The target is the archaellum operon transcriptional activator EarA family protein from Methanocella conradii.

Target sequence: MKKKDKNLGREDGNDEELLLSLQSEERRKVYIYLRLIFPAWATISEIAREIKSDYRNVLGALKGDGKRYSKKLALINVDLVEYKKGMLGRYKIYLYRAKRKG

Starting minibinder: SRAIRELKAFANQVLADAGREYSSGDPEELVRGALEDIFYGYISDAEDELAAEGLLTEKQLNDLVEEMWNTAEERISDFLYRLFNQ

Backbone model:
Amino acid sequence: MKKKDKNLGREDGNDEELLLSLQSEERRKVYIYLRLIFPAWATISEIAREIKSDYRNVLGALKGDGKRYSKKLALINVDLVEYKKGMLGRYKIYLYRAKRKG
Amino acid sequence: SRAIRELKAFANQVLADAGREYSSGDPEELVRGALEDIFYGYISDAEDELAAEGLLTEKQLNDLVEEMWNTAEERISDFLYRLFNQ
Repeated sequence: MKKKDKNLGREDGNDEELLLSLQSEERRKVYIYLRLIFPAWATISEIAREIKSDYRNVLGALKGDGKRYSKKLALINVDLVEYKKGMLGRYKIYLYRAKRKG
Repeated sequence: SRAIRELKAFANQVLADAGREYSSGDPEELVRGALEDIFYGYISDAEDELAAEGLLTEKQLNDLVEEMWNTAEERISDFLYRLFNQ
């Protein structure tokens, strides 16, 4: 039998990636904010405004850009943050939330 | 004209929605953020589609996405200048 749901952290090398991901001040600030508002969802523009950061830096922290912000260590790719599509009026936008209990 | 009227209506809607959150942000910055959220939605969809095709290297895809962002930011800045400096 397995206990994957009972572990608070990841079982394999994911713990190392989580630690490396959060060595970035920007990724930490984004993640902490999303945890604080859990279970609410936020846009990148809301996150950037609330943590007083630049839009592209928040985007980089969440998803990576292959330049300044690693895609491998991005908050989404290390499974700390999830996203979904939402709407602003008739326009599709992306919403972000910390994964787990907050 | 009509295009300007439509842009003002969009901006007013964004500012009304933002008022619910009690943010004390600059109105121009609130509208900029909303437009960036919208443009990112389109850019992200395009990136996902191109990635799924598998025809571009990672560098090529990243460069194309950067060009889409450069274009979007230029258009957003032009729009905001006209809206807030008329």

All structures here are computed, and every gain, loss or tie in binding is a prediction, not a measurement.

Q: Round 1 makes the edit Asp37→Glu in helix 2 of the starting binder. What happens?

A: Predicted affinity is lower, so the starting design remains the template for further edits. Asp37 hydrogen-bonds to the target's Thr43, Ser45 and Tyr55. Glu keeps the charge and most partners, but trades the Thr43 bond for one to the target's Ile44 backbone, while binder Tyr40 stops packing on Ile44. The longer side chain probably fits this polar site less well.

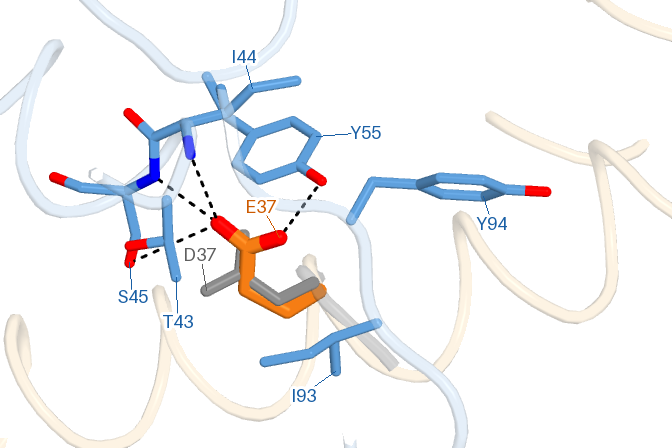
Asp37→Glu near Thr43, Ile44, Ser45 and Tyr55, with the old side chain gray, the new one orange and target residues blue. The close-ups each come from a single predicted structure, whose polar contacts are dashed; a bond that most other predictions lack is treated as absent in the text.

Q: How does Ser44→Phe, also in helix 2, fare in round 2?

A: The calculation favors it, and it enters the template. Ser44 only grazes the target's Lys63 and Tyr94, whereas Phe packs against both and against Tyr83. The ring plausibly covers a nonpolar patch that serine leaves open. Binder Tyr40 gives up its contacts with Lys63 and Tyr94, and binder Asn70 gains a hydrogen bond to the target's Arg56.

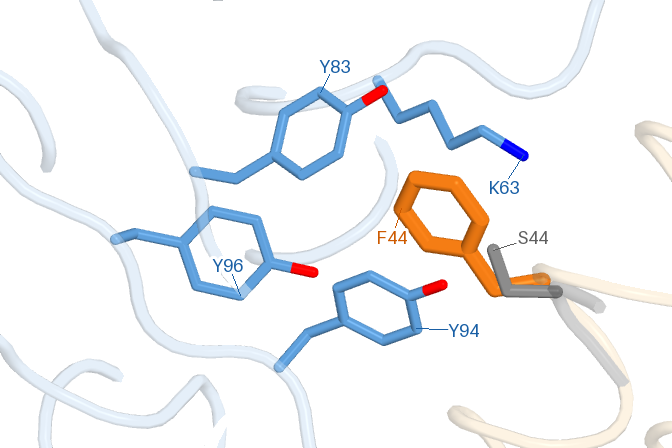
Ser44→Phe with the target's Lys63, Tyr83 and Tyr94.

Q: Round 3 tries Gln13→Glu in helix 1. What is the result?

A: Predicted affinity is about the same, and the template stands. Neither side chain holds a steady contact with the target, so the new charge seems to find no partner. Binder Trp69 loses its packing on the target's Leu59 at no evident cost.

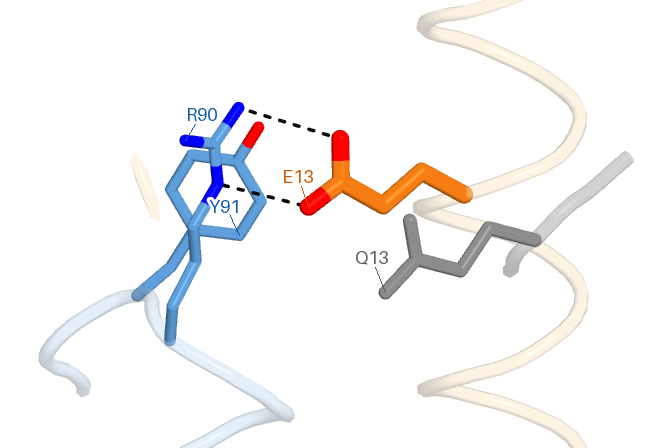
Gln13→Glu near the target's Arg90 and Tyr91, with the old binder laid onto the new pose.

Q: What does Asp37→Asn do in round 4?

A: Predicted affinity is far lower, and Asp stays. Asn still hydrogen-bonds to the target's Thr43, Tyr55 and Ser45 backbone and adds packing on Ile93, but the bond to the Ser45 side chain goes. Binder Leu30 also leaves the target's Arg49. Since Asn is nearly the size of Asp, the site probably wants a charged carboxylate to accept its hydrogen bonds.

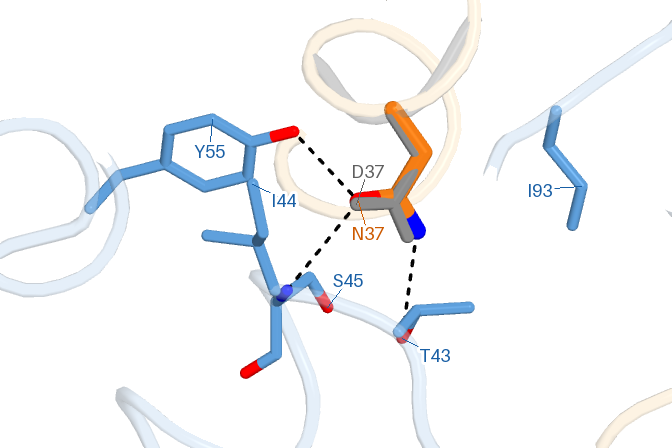
Asp37→Asn among the target's Thr43, Ser45, Tyr55 and Ile93.

Q: Round 5 reverses a charge in helix 2 with Asp45→Lys. How is that judged?

A: It is disfavored by the calculation and dropped. Asp45 forms a salt bridge with the target's Lys92 and a hydrogen bond with Tyr94, both in strands. Lys makes no lasting contact, as might be expected of a positive charge near Lys92. Binder Ile38 gains packing on the target's Leu88, apparently too little to compensate.

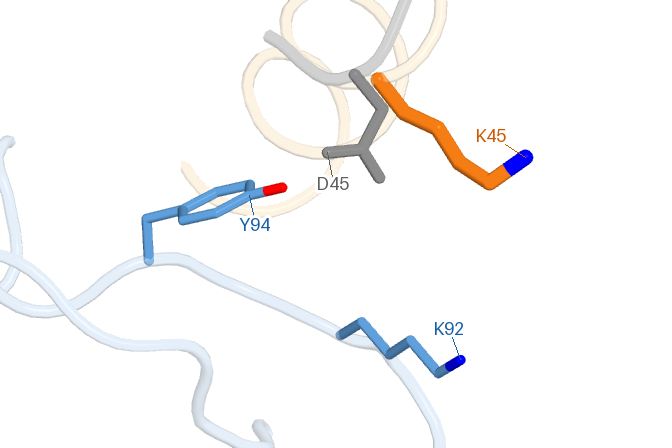
Asp45→Lys beside the target's Lys92 and Tyr94.

Q: Round 6 combines Tyr40→Trp and Glu47→Lys in helix 2 with Glu66→Lys in helix 3. What follows?

A: Predicted affinity is much lower, and none is kept. Glu47 loses its salt bridges to the target's Lys63 and Lys71, and Glu66 its bridge to Arg56. The new lysines sit near like charges, the target's Lys71 and Lys67 respectively. Trp40 retains Tyr's packing on the target's Leu59 but exchanges Ile44 and Tyr55 for Lys63. Repulsion is a likely cause, though the edits cannot be separated.

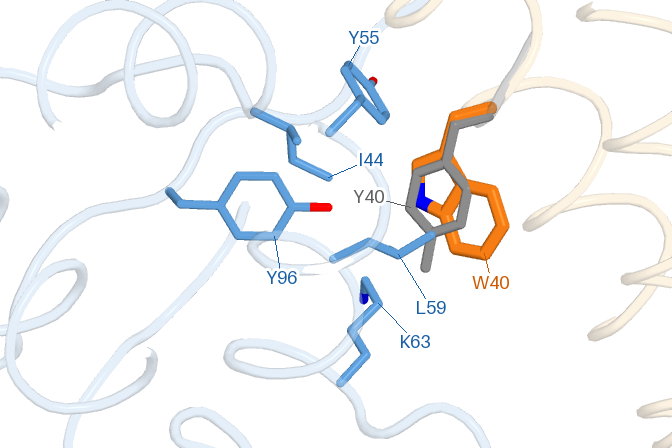
Tyr40→Trp with the target's Ile44, Tyr55, Leu59 and Lys63.

Q: In round 7, helix 3 receives Asn62→Tyr. What is the effect?

A: The calculation disfavors the edit, leaving the template unchanged. Asn62 hydrogen-bonds to the target's Lys71, while Tyr instead lies against the loop residues Asp65, Gly66 and Lys67. The binder's Trp69 and Asn70 also lose their contacts with the target's Leu59 and Arg56. Packing on this polar loop seems a poor trade for the Lys71 bond.

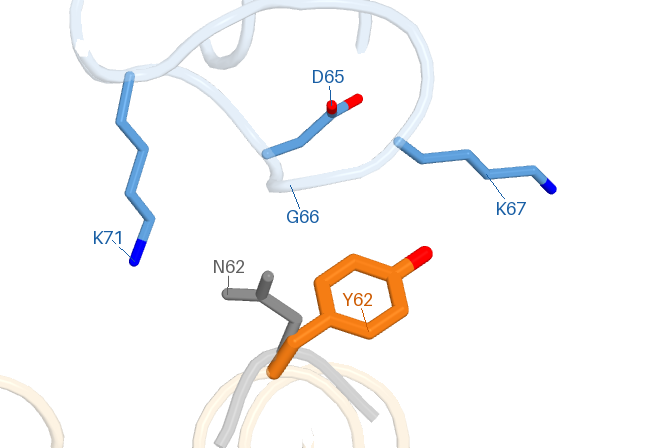
Asn62→Tyr by the target's Asp65, Gly66, Lys67 and Lys71.

Q: And Asn62→Phe, in round 8?

A: Predicted affinity is lower, so Asn remains. Phe has no polar group to offer the target's Lys71 and rests only on Asp65. Binder Tyr40 and Trp69 also come away from the target's Tyr55 and Leu59. Both rings lose the Lys71 bond, which suggests that Tyr's hydroxyl is not the problem.

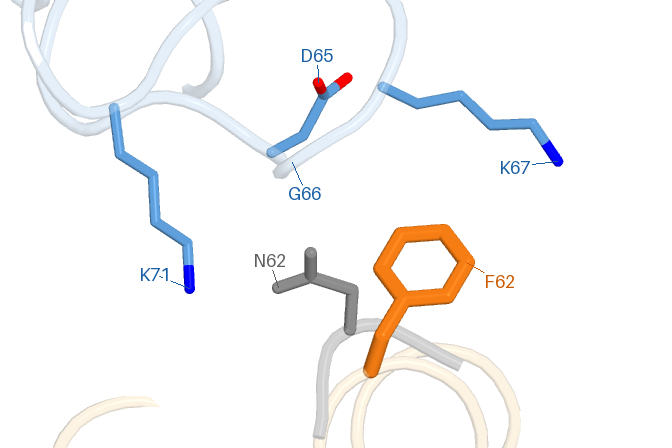
Asn62→Phe with the target's Asp65, Gly66, Lys67 and Lys71.

Q: Round 9 introduces Tyr40→Leu in helix 2. How does it compare?

A: It is disfavored by the calculation, and Tyr is retained. Leu keeps the packing on the target's Ile44 and Leu59 but not on Tyr55. The binder also loses Glu47's salt bridge to the target's Lys63 and Asn70's bond to Arg56. A smaller, purely nonpolar side chain may leave this partly polar site less well satisfied.

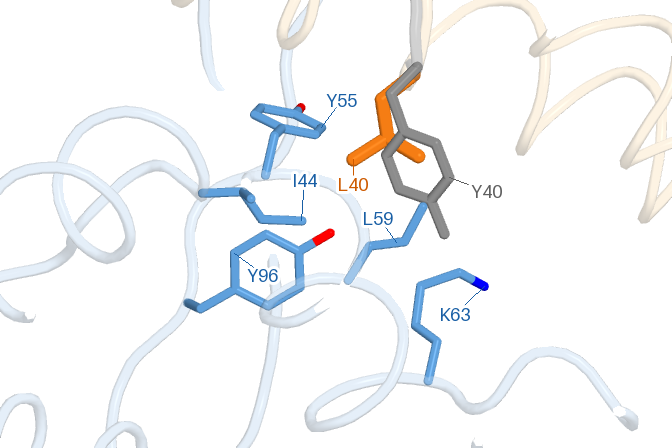
Tyr40→Leu near the target's Ile44, Tyr55 and Leu59.

Q: Round 10 places Glu58→Lys, Asn62→His and Glu66→Ala together in helix 3. What comes of them?

A: The calculation strongly disfavors the set, and it is discarded. Glu58 only brushes the target's Lys71, and Lys58 has no steady partner. His62 gives up the Lys71 hydrogen bond and just reaches the target's Lys67, while Ala66 cannot bridge to Arg56. Taking negative charge away from this basic surface probably hurts, but this round cannot apportion the loss.

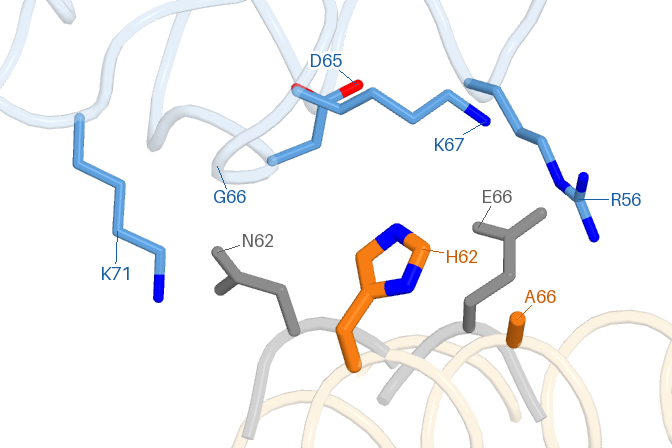
Asn62→His and Glu66→Ala with the target's Arg56, Lys67 and Lys71.

Q: What does Asn62→His do alone in round 11?

A: Predicted affinity is lower, and the template holds. Like the other rings, His packs on the target's Asp65 and loses Lys71, although binder Tyr40 regains a hydrogen bond to the target's Lys63. The drop is smaller than in round 10, suggesting that Glu58→Lys, Glu66→Ala or both add to the loss there.

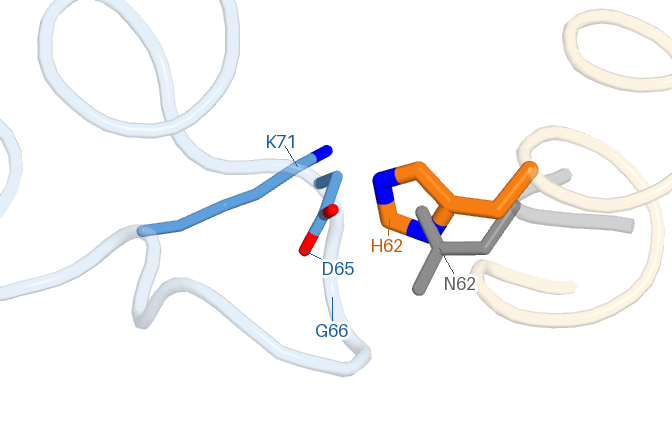
Asn62→His beside the target's Asp65, Gly66 and Lys71.

Q: Round 12 joins Pro27→Asp, in a binder loop, with Tyr40→Asn and Asn62→Asp. What is the outcome?

A: Predicted affinity is higher, and all three pass into the template. Position 27 has no steady target contact before or after. Asn40 trades Tyr's packing on the target's Ile44, Tyr55 and Leu59 for a hydrogen bond to Tyr96. Asp62 turns the hydrogen bond with the target's Lys71 into a salt bridge. Binder Ile38 and Glu66 gain packing on the target's Leu88 and Lys67, though binder Lys59 now lies near Lys67's like charge. The new polar pairings are plausible contributors, but no single edit can take the credit.

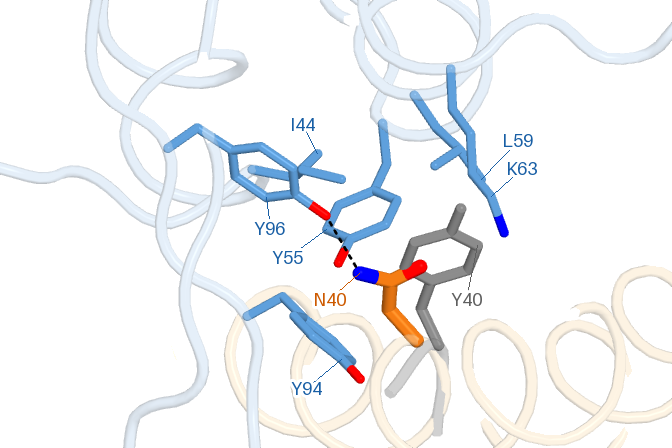
Tyr40→Asn among the target's Ile44, Tyr55, Leu59 and Tyr96.

Q: Round 13 applies Gln13→Glu to this template. What happens here?

A: Predicted affinity is essentially unchanged, and Gln stays. Gln13 makes only a glancing contact with the target's Tyr91, and Glu has no steady one, so there appears to be little to lose.

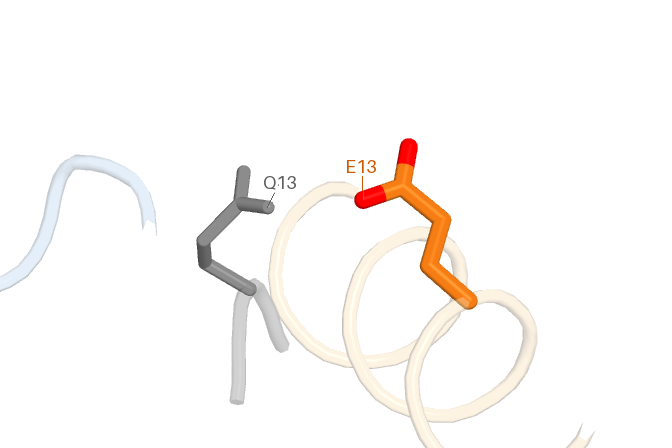
Gln13→Glu with the old binder laid onto the new pose and no target residue close enough to draw.

Q: How does Asp37→Leu fare in round 14?

A: It is heavily disfavored by the calculation and is not kept. The variant cannot be placed on the target with confidence, so its contacts are unknown. Leu's side chain cannot form Asp's hydrogen bonds to the target's Thr43, Ser45 and Tyr55, which probably anchor the complex.

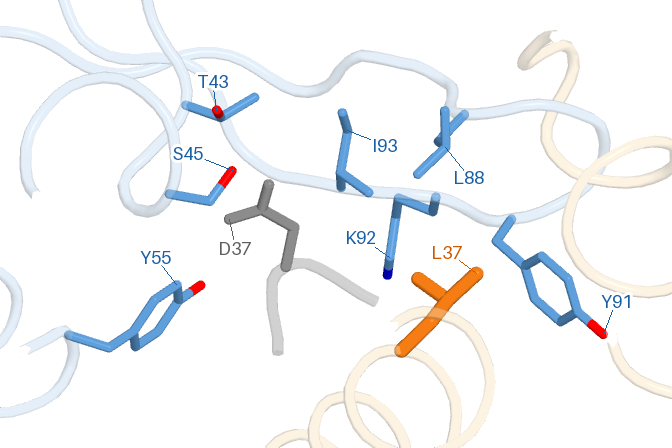
Asp37→Leu laid onto the earlier design's pose, near the target's Thr43, Ser45 and Tyr55.

Q: Round 15 lengthens a helix 2 side chain with Asp48→Glu. What is the verdict?

A: The calculation has no clear preference, so Asp remains. Asp48 has no regular partner, and Glu only skims the target's Tyr83. The position seems peripheral enough to take either acid.

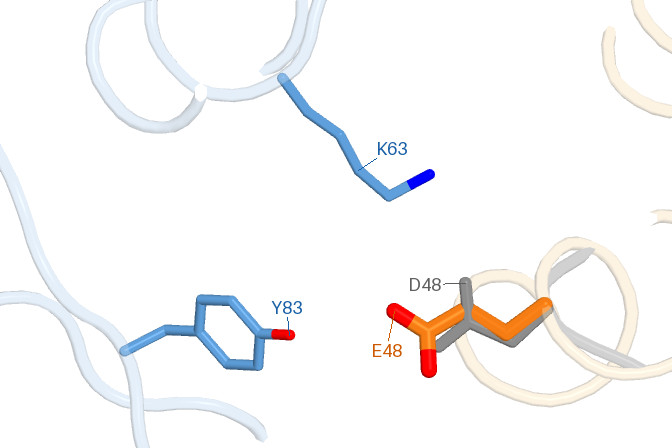
Asp48→Glu near the target's Lys63 and Tyr83.

Q: What results from Asp37→Tyr in round 16?

A: Predicted affinity is far lower, and Asp is retained. The binder adopts a different pose, in which Tyr37 hydrogen-bonds to the target's Glu46 and packs on Leu88, Tyr91 and Ile93. The bonds to the target's Thr43, Ser45 and Tyr55 are gone, presumably because a bulky, uncharged ring cannot take Asp's place.

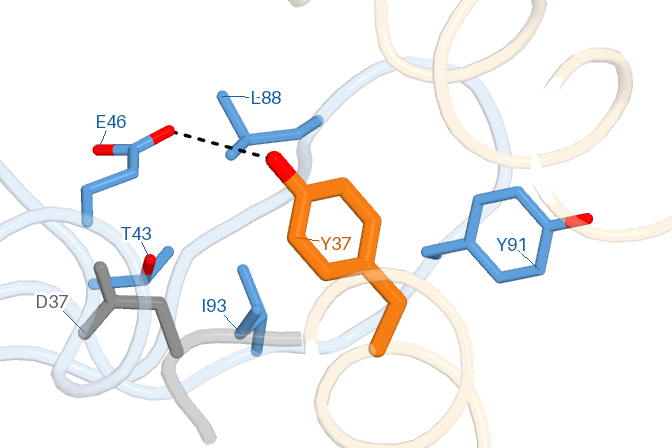
Asp37→Tyr with the target's Thr43, Glu46, Leu88, Tyr91 and Ile93, the old binder laid onto the new pose.

Q: Round 17 makes the edit Leu30→Glu in helix 2. How is it judged?

A: It is favored by the calculation and joins the template. Leu30 packs on the target's Arg49, yet Glu forms no steady contact, even with that arginine. Elsewhere, the backbone of binder Gln13 gains a hydrogen bond to the target's Tyr91. Extra negative charge may suit this basic target, but the local contacts do not explain the gain.

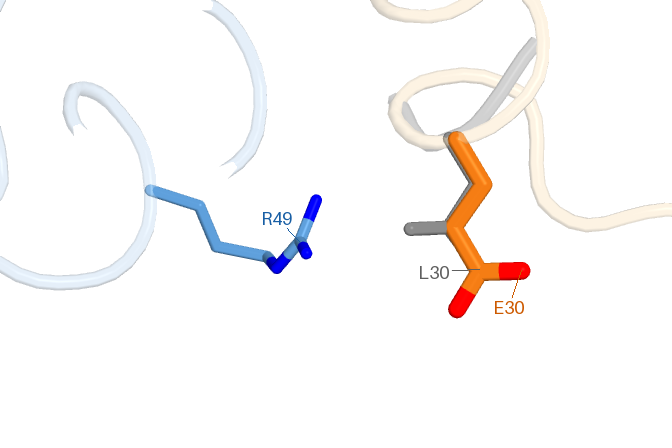
Leu30→Glu beside the target's Arg49.

Q: What does Glu36→Tyr, in helix 2, do in round 18?

A: Predicted affinity holds about level, and Glu stays. Both residues pack on the target's Tyr55 and hydrogen-bond to it through their backbone, which may explain the tolerance. Binder Trp69 stops packing on Tyr55, while binder Lys59 is no longer close to the target's Lys67.

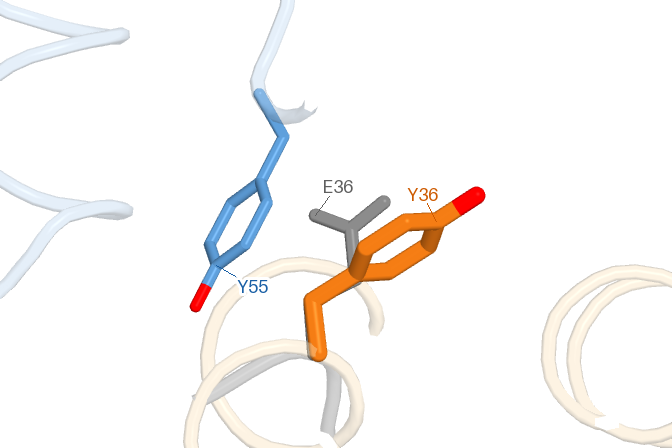
Glu36→Tyr against the target's Tyr55.

Q: Round 19 combines Gly33→Asn, Glu36→Asp and Gly41→Ala in helix 2. What is the result?

A: The set is neither favored nor disfavored by the calculation, and the template is unchanged. Asp36 preserves Glu's contacts with the target's Tyr55. Asn33 packs on the target's Ser45, and Ala41 on Lys92, Ile93 and Tyr94, all barely reached by the glycines. Added contact evidently need not raise predicted affinity, although opposing effects could cancel.

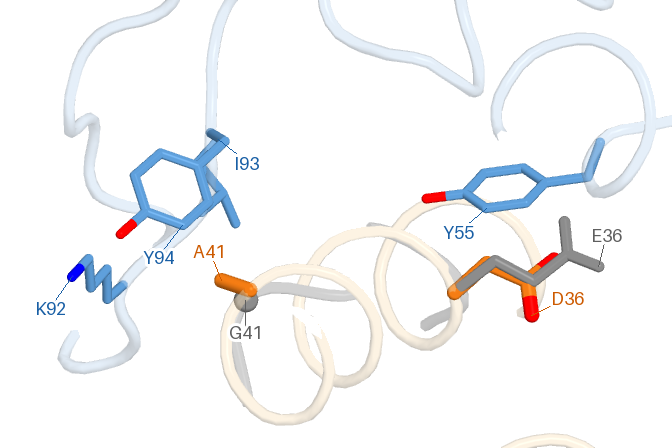
Gly41→Ala and Glu36→Asp with the target's Tyr55, Lys92, Ile93 and Tyr94.

Q: Which design is best overall?

A: It is the template from round 17, carrying Pro27→Asp, Leu30→Glu, Tyr40→Asn, Ser44→Phe and Asn62→Asp. Its predicted affinity is far higher than the starting design's, and its interface is modelled with confidence.

Final sequence: SRAIRELKAFANQVLADAGREYSSGDDEEEVRGALEDIFNGYIFDAEDELAAEGLLTEKQLDDLVEEMWNTAEERISDFLYRLFNQ

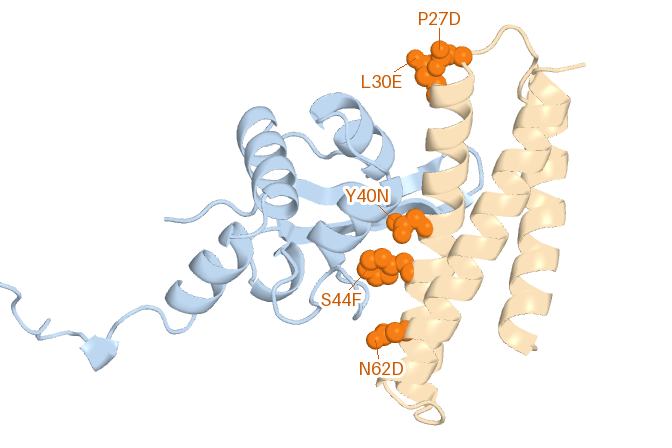
The final complex, with the target pale blue, the binder pale orange and side chains that differ from the start as orange spheres.

Q: What does this target want from a binder?

A: The predictions favor a short carboxylate, Asp37, facing the target's Thr43, Ser45 and Tyr55, and an aromatic ring, Phe44, over its Lys63, Tyr83 and Tyr94. Around these they favor acids opposite basic target residues: Asp45 with Lys92, Glu47 with Lys63 and Lys71, Asp62 with Lys71, and Glu66 with Arg56. The evidence for the last three comes from combined edits, as it does for Asn40, which bonds to the target's Tyr96. Glu is preferred to Leu at binder position 30 despite having no steady partner.

The modelled interface also uses binder residues that are never varied. Phe10, Val14 and Ile38 pack on the target's Tyr91, Trp69 lies on its Tyr55, Arg56 and Leu59, and Asp17 and Asp63 pair with its Arg90 and Lys67. Binder positions 13, 36 and 48 tolerate the edits tried.

The calculations argue against lengthening or neutralizing Asp37, putting a ring at position 62 or Leu at position 40, and setting lysines opposite the target's positive charges.